Q: How can an antibody grip a surface that mixes opposite charges with exposed hydrocarbon? That is the problem at this site on the SH2 domain of Rous sarcoma virus Src.

Target sequence: WYFGKITRRESERLLLNPENPRGTFLVRESETTKGAYCLSVSDFDNAKGLNVKHYKIRKLDSGGFYITSRTQFSSLQQLVAYYSKHADGLCHRLTNVC

Starting antibody Fv: VH: EVQLQQSGPELVQPGASVKISCKTSGYNFLIFRIHWVKQSHGKSLEWIGGINPKKGKPSYKQSFKDKATLTVDKSSSTAYMELNSLTSEDSAVYYCATLQYVYWGQGTLVTVSA VL: DILLTQSPAILSVSPGERVSFSCRASQSVYTQLHWFQQRINGSPRLLIEYANYLDSGIPSRFSGSGSGTDFTLTINSVESEDIADYYCQQNAKKSRTFGSGTKLEIK

A: Its side chains must suit a charged helix, neighboring loops and a stretch of strands. All structures and binding outcomes here are computed estimates, and none has been measured. Numbering is sequential along each chain. HC and LC mark the antibody's heavy and light chains, and unmarked residues belong to Src. The reference is the best design so far, initially the starting Fv.

Q: HC Leu99 has no steady contact, while LC Tyr30 lies against Ala47, Lys48 and Gly49. Would HC Leu99Tyr with LC Tyr30Leu impair predicted recognition?

A: Yes, severely. No reliable pose emerges, so contacts cannot explain the loss.

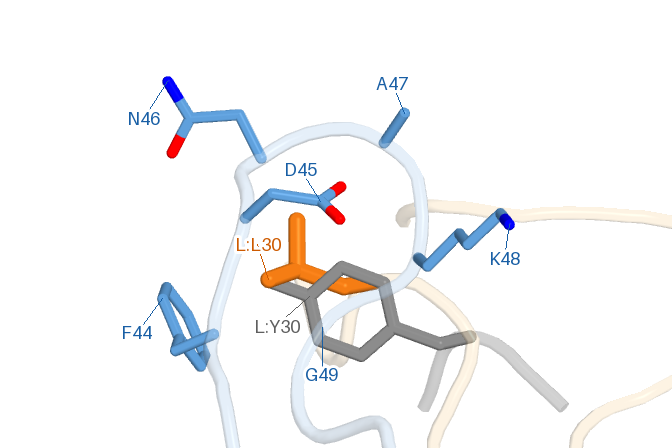
LC Tyr30Leu beside Src Phe44 to Gly49, with the old side chain gray, the new one orange and the target blue. Throughout, dashed lines are the polar contacts of just the one model drawn; the text counts only contacts that most of the models share.

Q: LC Tyr53 rests on Arg9. LC Arg96 hydrogen-bonds to Asn17, touches Pro18 and pairs with Glu19. True or false: LC Tyr53Phe and Arg96Lys, with HC Leu99Gln at that noncontacting position, loosen predicted binding.

A: True, by a wide margin. The pose is again uncertain. Lysine keeps the charge but may not reproduce arginine's hydrogen bonding.

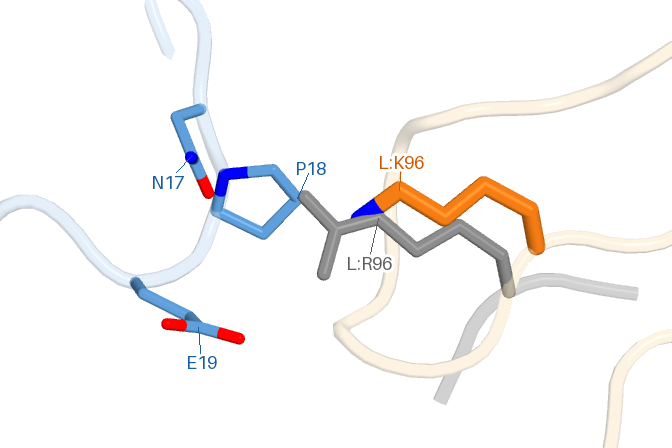
LC Arg96Lys beside Src Asn17, Pro18 and Glu19.

Q: HC Phe32 packs against Leu14, and LC Ala92 grazes Pro18. Does HC Phe32Tyr with LC Ala92Asp enhance computed affinity?

A: No, it falls sharply. Without a dependable pose, the cause stays open.

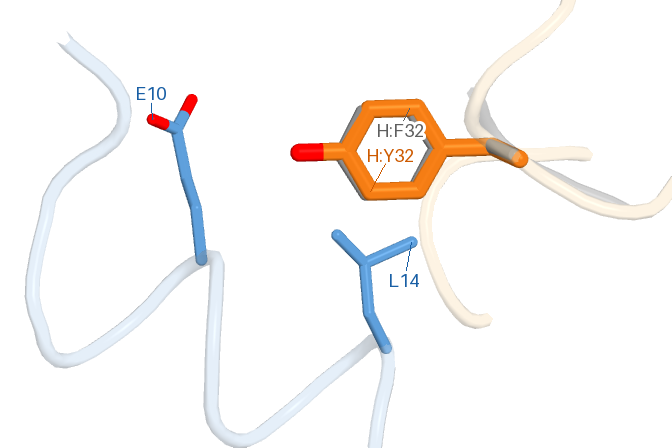
HC Phe32Tyr, laid onto the earlier design's pose, near Src Glu10 and Leu14.

Q: LC Tyr50 touches Leu16, and LC Lys94 lies along Pro18 and Glu19. If we swap in LC Tyr50Trp and Lys94Val, does the modelled hold change?

A: Yes, it improves, and this variant becomes the reference. Tryptophan reaches Arg9, Glu12 and Arg13 as well as Leu16, while valine keeps the loop contacts. Broader packing may help, though neither replacement is isolated.

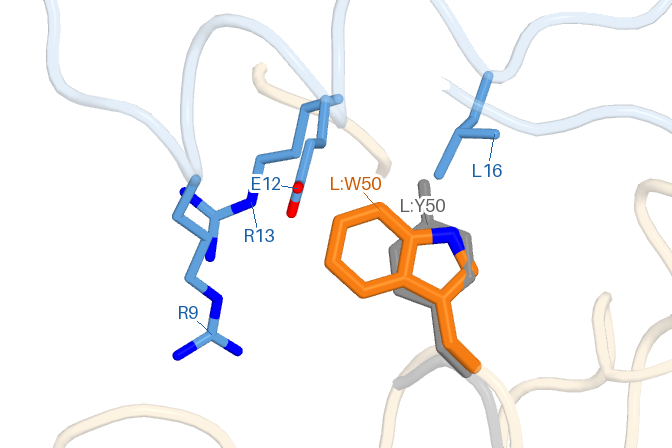
LC Tyr50Trp with Src Arg9, Glu12, Arg13 and Leu16.

Q: HC Ser59 hydrogen-bonds to Glu19, LC Tyr30 covers Ala47 to Gly49, and LC Leu54 brushes Arg9. How do HC Ser59His, LC Tyr30Ile and LC Leu54Trp change predicted binding?

A: They erode it badly. Histidine loses the hydrogen bond, isoleucine reaches only Lys48, and tryptophan finds no steady partner. The salt bridge from LC Asp55 to Arg13 also disappears, so several losses probably add up.

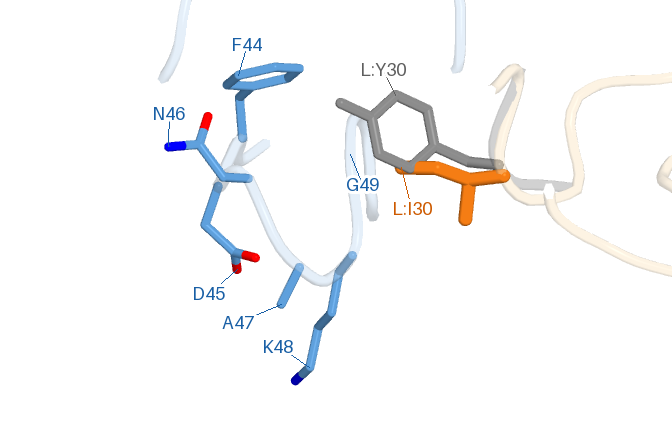
LC Tyr30Ile beside Src Phe44 to Gly49.

Q: HC Ile31 nestles against Phe3 and Leu14, HC Ser59 bonds to Glu19, and LC Ala92 skims Pro18. Would HC Ile31Phe, HC Ser59Ala and LC Ala92Val impair modelled recognition?

A: They would. Phenylalanine trades Leu14 for Ile6, and valine still only skims Pro18. Alanine lacks a hydroxyl for Glu19, a plausible part of the cost.

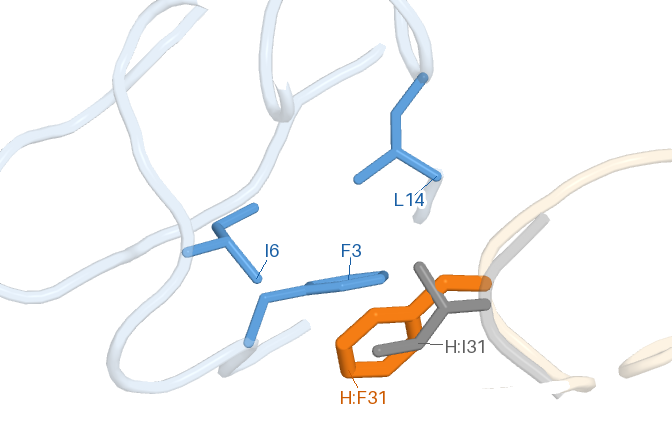
HC Ile31Phe among Src Phe3, Ile6 and Leu14.

Q: HC Asn52 has no steady partner, and LC Tyr53 rests on Arg9. True or false: HC Asn52Lys with LC Tyr53Arg is predicted to bind less tightly.

A: False, it binds more tightly in the model and becomes the reference. Arginine still lies against Arg9 and adds a salt bridge to Glu12, which may outweigh the repulsion between like charges. Lysine only grazes Val97 and Cys98. Nearby, the LC Leu54 backbone now bonds to Arg9.

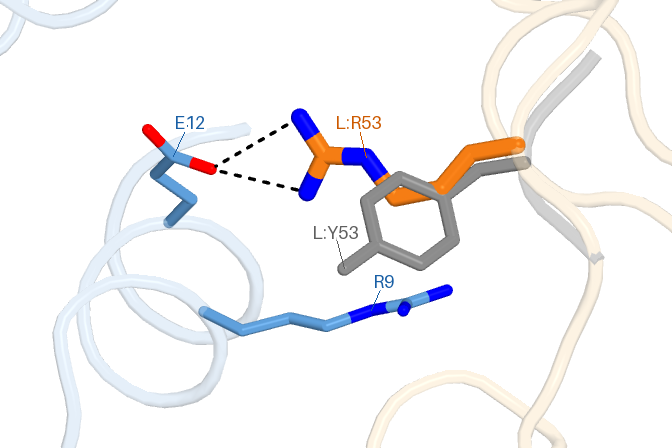
LC Tyr53Arg with Src Arg9 and Glu12.

Q: HC Ser59 still bonds to Glu19, and LC Tyr30 now also reaches Phe44. Does HC Ser59Gly with LC Tyr30Met enhance predicted affinity?

A: No, it diminishes it. Glycine lets go of Glu19, and methionine keeps Phe44 and Gly49 but misses Ala47 and Lys48. A flexible chain may cover this patch less well than a flat ring.

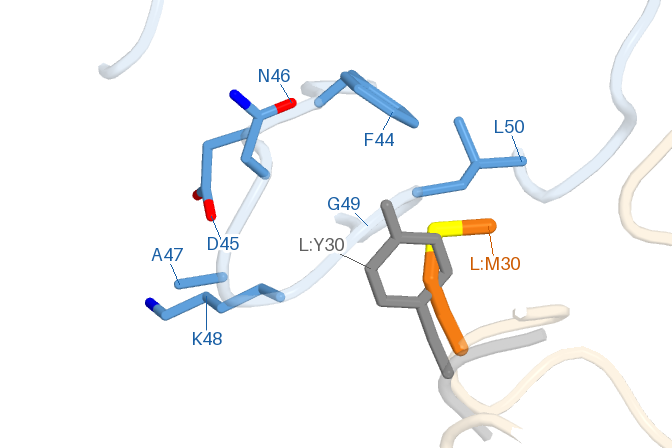
LC Tyr30Met beside Src Phe44 to Leu50.

Q: LC Arg53 touches Arg9 and pairs with Glu12, while LC Val94 sits on Pro18 and Glu19. With LC Arg53Trp and Val94Trp, does the computed hold differ?

A: Yes, it is far weaker. The rings still pack against Arg9 and the loop, but the Glu12 salt bridge goes, as does the one from HC Arg33 to Glu19. Added bulk apparently cannot make up for the disturbance.

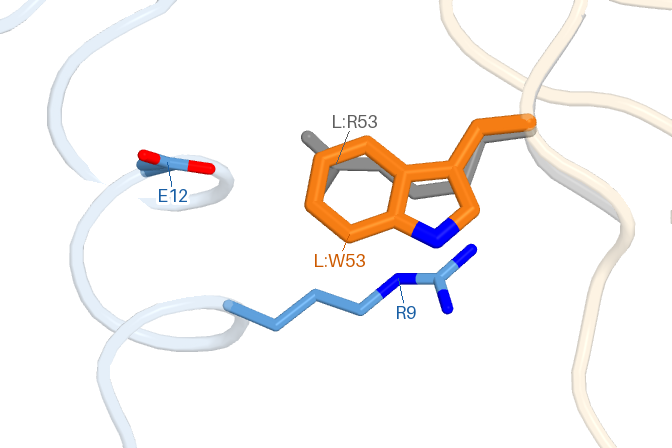
LC Arg53Trp with Src Arg9 and Glu12.

Q: Framework residue LC Glu49 pairs with Arg9 and Arg13. HC Ser59 bonds to Glu19, and LC Tyr30 spans Phe44 and Ala47 to Gly49. What do HC Ser59Asn, LC Tyr30Gln and LC Glu49Tyr do to predicted binding?

A: They erode it greatly. Asparagine preserves the Glu19 bond, but glutamine covers only Lys48 and Gly49. The new tyrosine hydrogen-bonds to Arg9, probably a poor substitute for a negative charge beside these arginines.

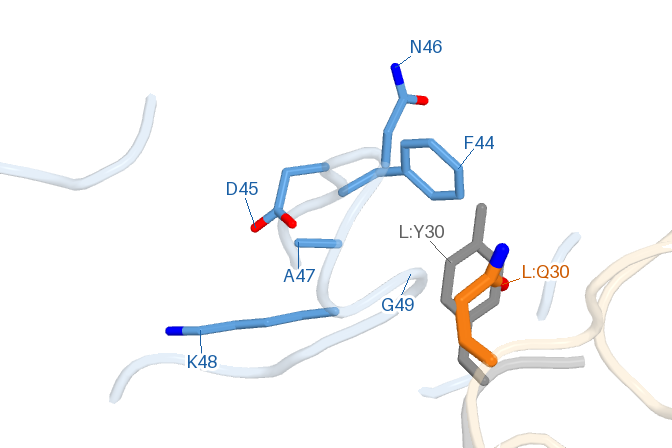
LC Tyr30Gln beside Src Phe44 to Gly49.

Q: HC Leu99 now grazes Arg13, LC Asn91 bonds to the Leu16 backbone, and LC Val94 rests on Pro18 and Glu19. Would HC Leu99Ile, LC Asn91Val and LC Val94Ile impair predicted recognition?

A: No, it improves, and this variant becomes the reference. Both isoleucines keep their predecessors' contacts, while valine gives up the hydrogen bond and brushes Pro18. These contacts do not explain the gain.

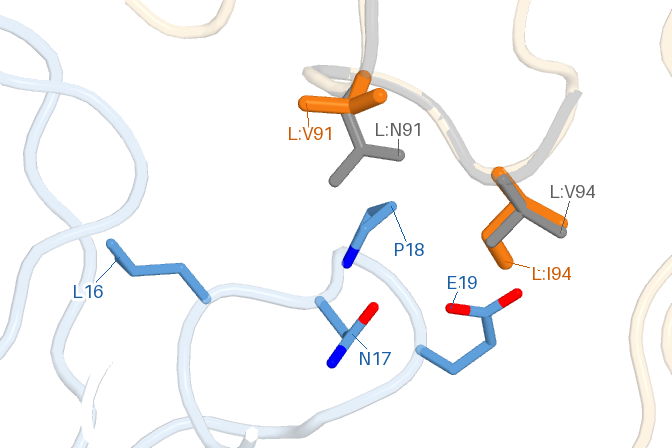
LC Val94Ile and Asn91Val beside Src Leu16 to Glu19.

Q: HC Lys52 skims Val97 and Cys98, and LC Arg96 engages Asn17, Pro18 and Glu19. True or false: HC Lys52Arg with LC Arg96Met loosens modelled binding.

A: True, markedly. The new arginine bonds to the Cys98 backbone, but methionine retains only Pro18. Losing the polar links to Asn17 and Glu19 likely dominates.

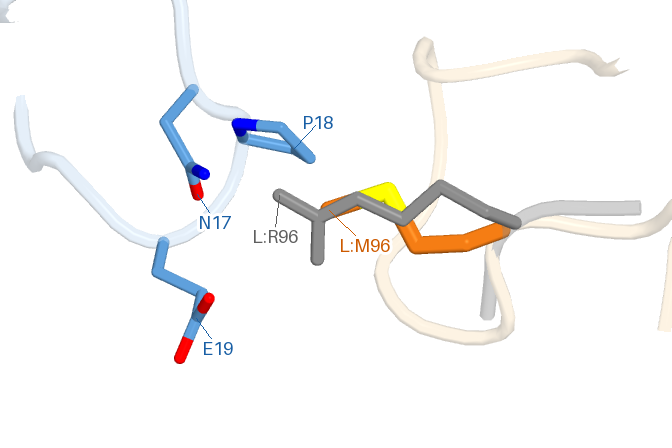
LC Arg96Met with Src Asn17, Pro18 and Glu19.

Q: HC Phe32 touches Leu14, HC Tyr101 has no steady contact, and LC Gln32 bonds to the Leu50 backbone. Do HC Phe32Gln, HC Tyr101Phe and LC Gln32His enhance computed affinity?

A: No, it is comparable, and the reference stays. Glutamine still touches Leu14, phenylalanine finds no partner, and histidine keeps the backbone bond while packing against Leu50. The preserved contacts may explain the tolerance.

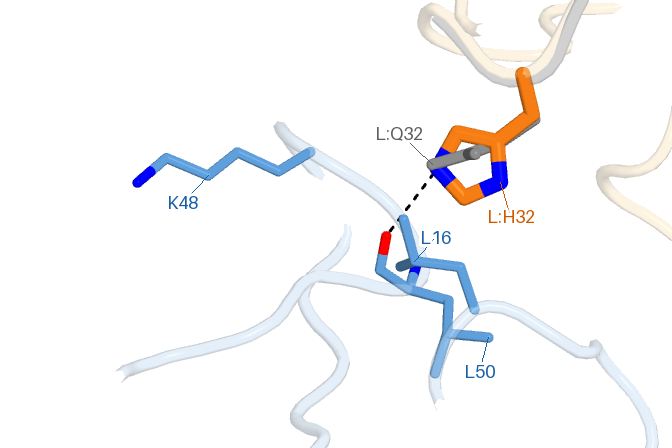
LC Gln32His near Src Leu16, Lys48 and Leu50.

Q: HC Arg33 forms a salt bridge with Glu19, and LC Asp55 with Arg13. If we swap in HC Arg33Tyr and LC Asp55Leu, does the predicted hold change?

A: Not really, so neither is kept. Both bridges vanish, with tyrosine lying against Asn17 and Glu19 and leucine grazing Arg13. LC Arg96 and Glu49 still pair with Glu19 and Arg13, respectively, which may cushion the loss.

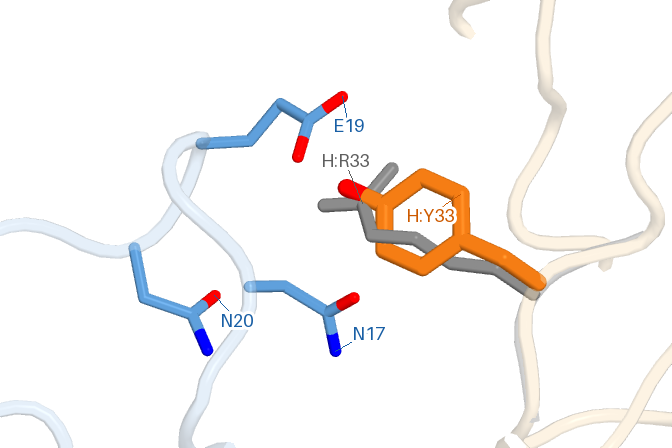
HC Arg33Tyr with Src Asn17, Glu19 and Asn20.

Q: LC Gln32 bonds to the Leu50 backbone, and LC Ile94 covers Pro18 and Glu19. How does LC Gln32His with Ile94Val affect modelled binding?

A: It leaves it about as is, and the reference stands. Histidine again bonds and packs at Leu50, and valine keeps the loop contacts. Either branched residue seems adequate there.

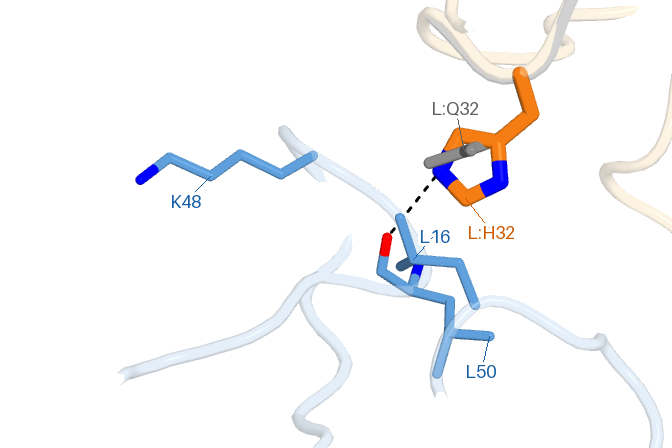
LC Gln32His near Src Leu16, Lys48 and Leu50.

Q: LC Tyr30 spans Phe44 and Ala47 to Gly49, and LC Arg96 holds Asn17 to Glu19. Would LC Tyr30Ile with Arg96Gly impair predicted recognition?

A: Yes, heavily. Isoleucine touches only Phe44 and Gly49, and glycine makes no steady contact. HC Arg33 and Ser59 also stop packing against Glu19, suggesting that LC Arg96 helps seat the whole loop.

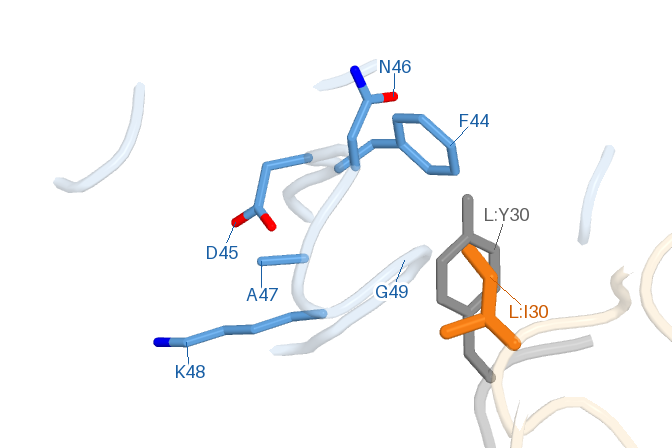
LC Tyr30Ile beside Src Phe44 to Gly49.

Q: HC Lys52 grazes Val97 and Cys98, HC Val102 touches Arg13, and LC Glu49 pairs with Arg9 and Arg13. True or false: HC Lys52Tyr, HC Val102Gln and LC Glu49Gln weaken computed binding.

A: True. Tyrosine bonds to the Cys98 backbone and HC Gln102 to Arg13, but LC Gln49 forms no salt bridges. The new hydrogen bonds apparently do not repay the lost charge.

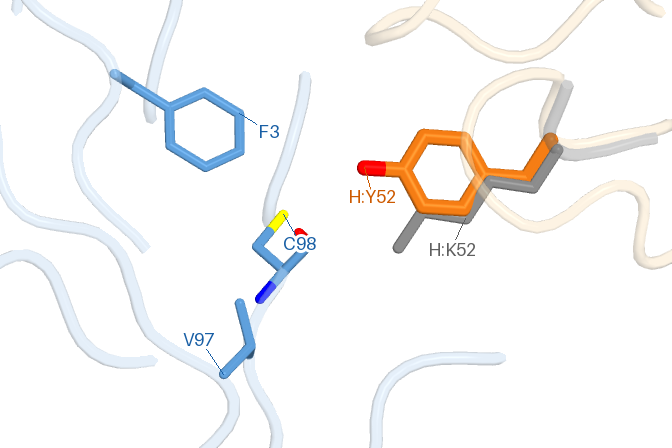
HC Lys52Tyr near Src Phe3, Val97 and Cys98.

Q: Which design is best overall?

A: The one carrying HC Asn52Lys and Leu99Ile with LC Tyr50Trp, Tyr53Arg, Asn91Val and Lys94Ile. It is predicted to bind far better than the start, with a confidently modelled interface.

Final sequence: VH: EVQLQQSGPELVQPGASVKISCKTSGYNFLIFRIHWVKQSHGKSLEWIGGIKPKKGKPSYKQSFKDKATLTVDKSSSTAYMELNSLTSEDSAVYYCATIQYVYWGQGTLVTVSA VL: DILLTQSPAILSVSPGERVSFSCRASQSVYTQLHWFQQRINGSPRLLIEWANRLDSGIPSRFSGSGSGTDFTLTINSVESEDIADYYCQQVAKISRTFGSGTKLEIK

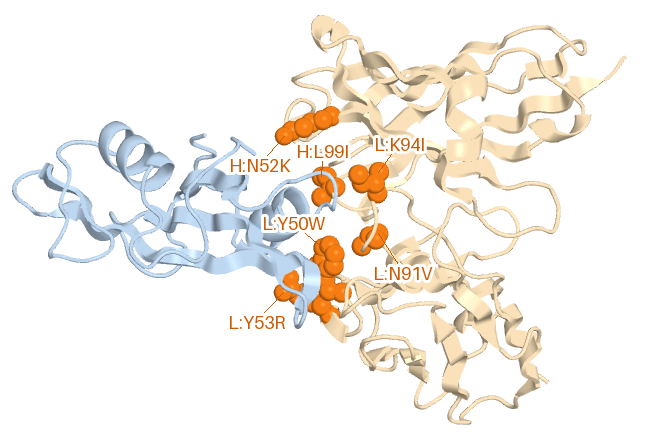
The final complex, with Src pale blue, the antibody pale orange and side chains that differ from the start as orange spheres.

Q: What does this target want from a binder?

A: Replacements always come in groups here, so each preference is an inference. At the helix, the predictions favor matched charges: LC Glu49 for Arg9 and Arg13, and LC Arg53 for Glu12. They favor LC Trp50 against Leu16, HC Ile31 against Phe3 and Leu14, and the broad ring of LC Tyr30 across Phe44 and Ala47 to Gly49. At the Asn17 to Glu19 loop, they favor LC Arg96, the small hydroxyl of HC Ser59, and valine or isoleucine at LC 94.

HC Arg33 and LC Asp55 look more negotiable. The predictions argue against neutralizing LC Glu49, replacing LC Tyr30 or Arg96, and putting tryptophans at LC 53 and 94 together.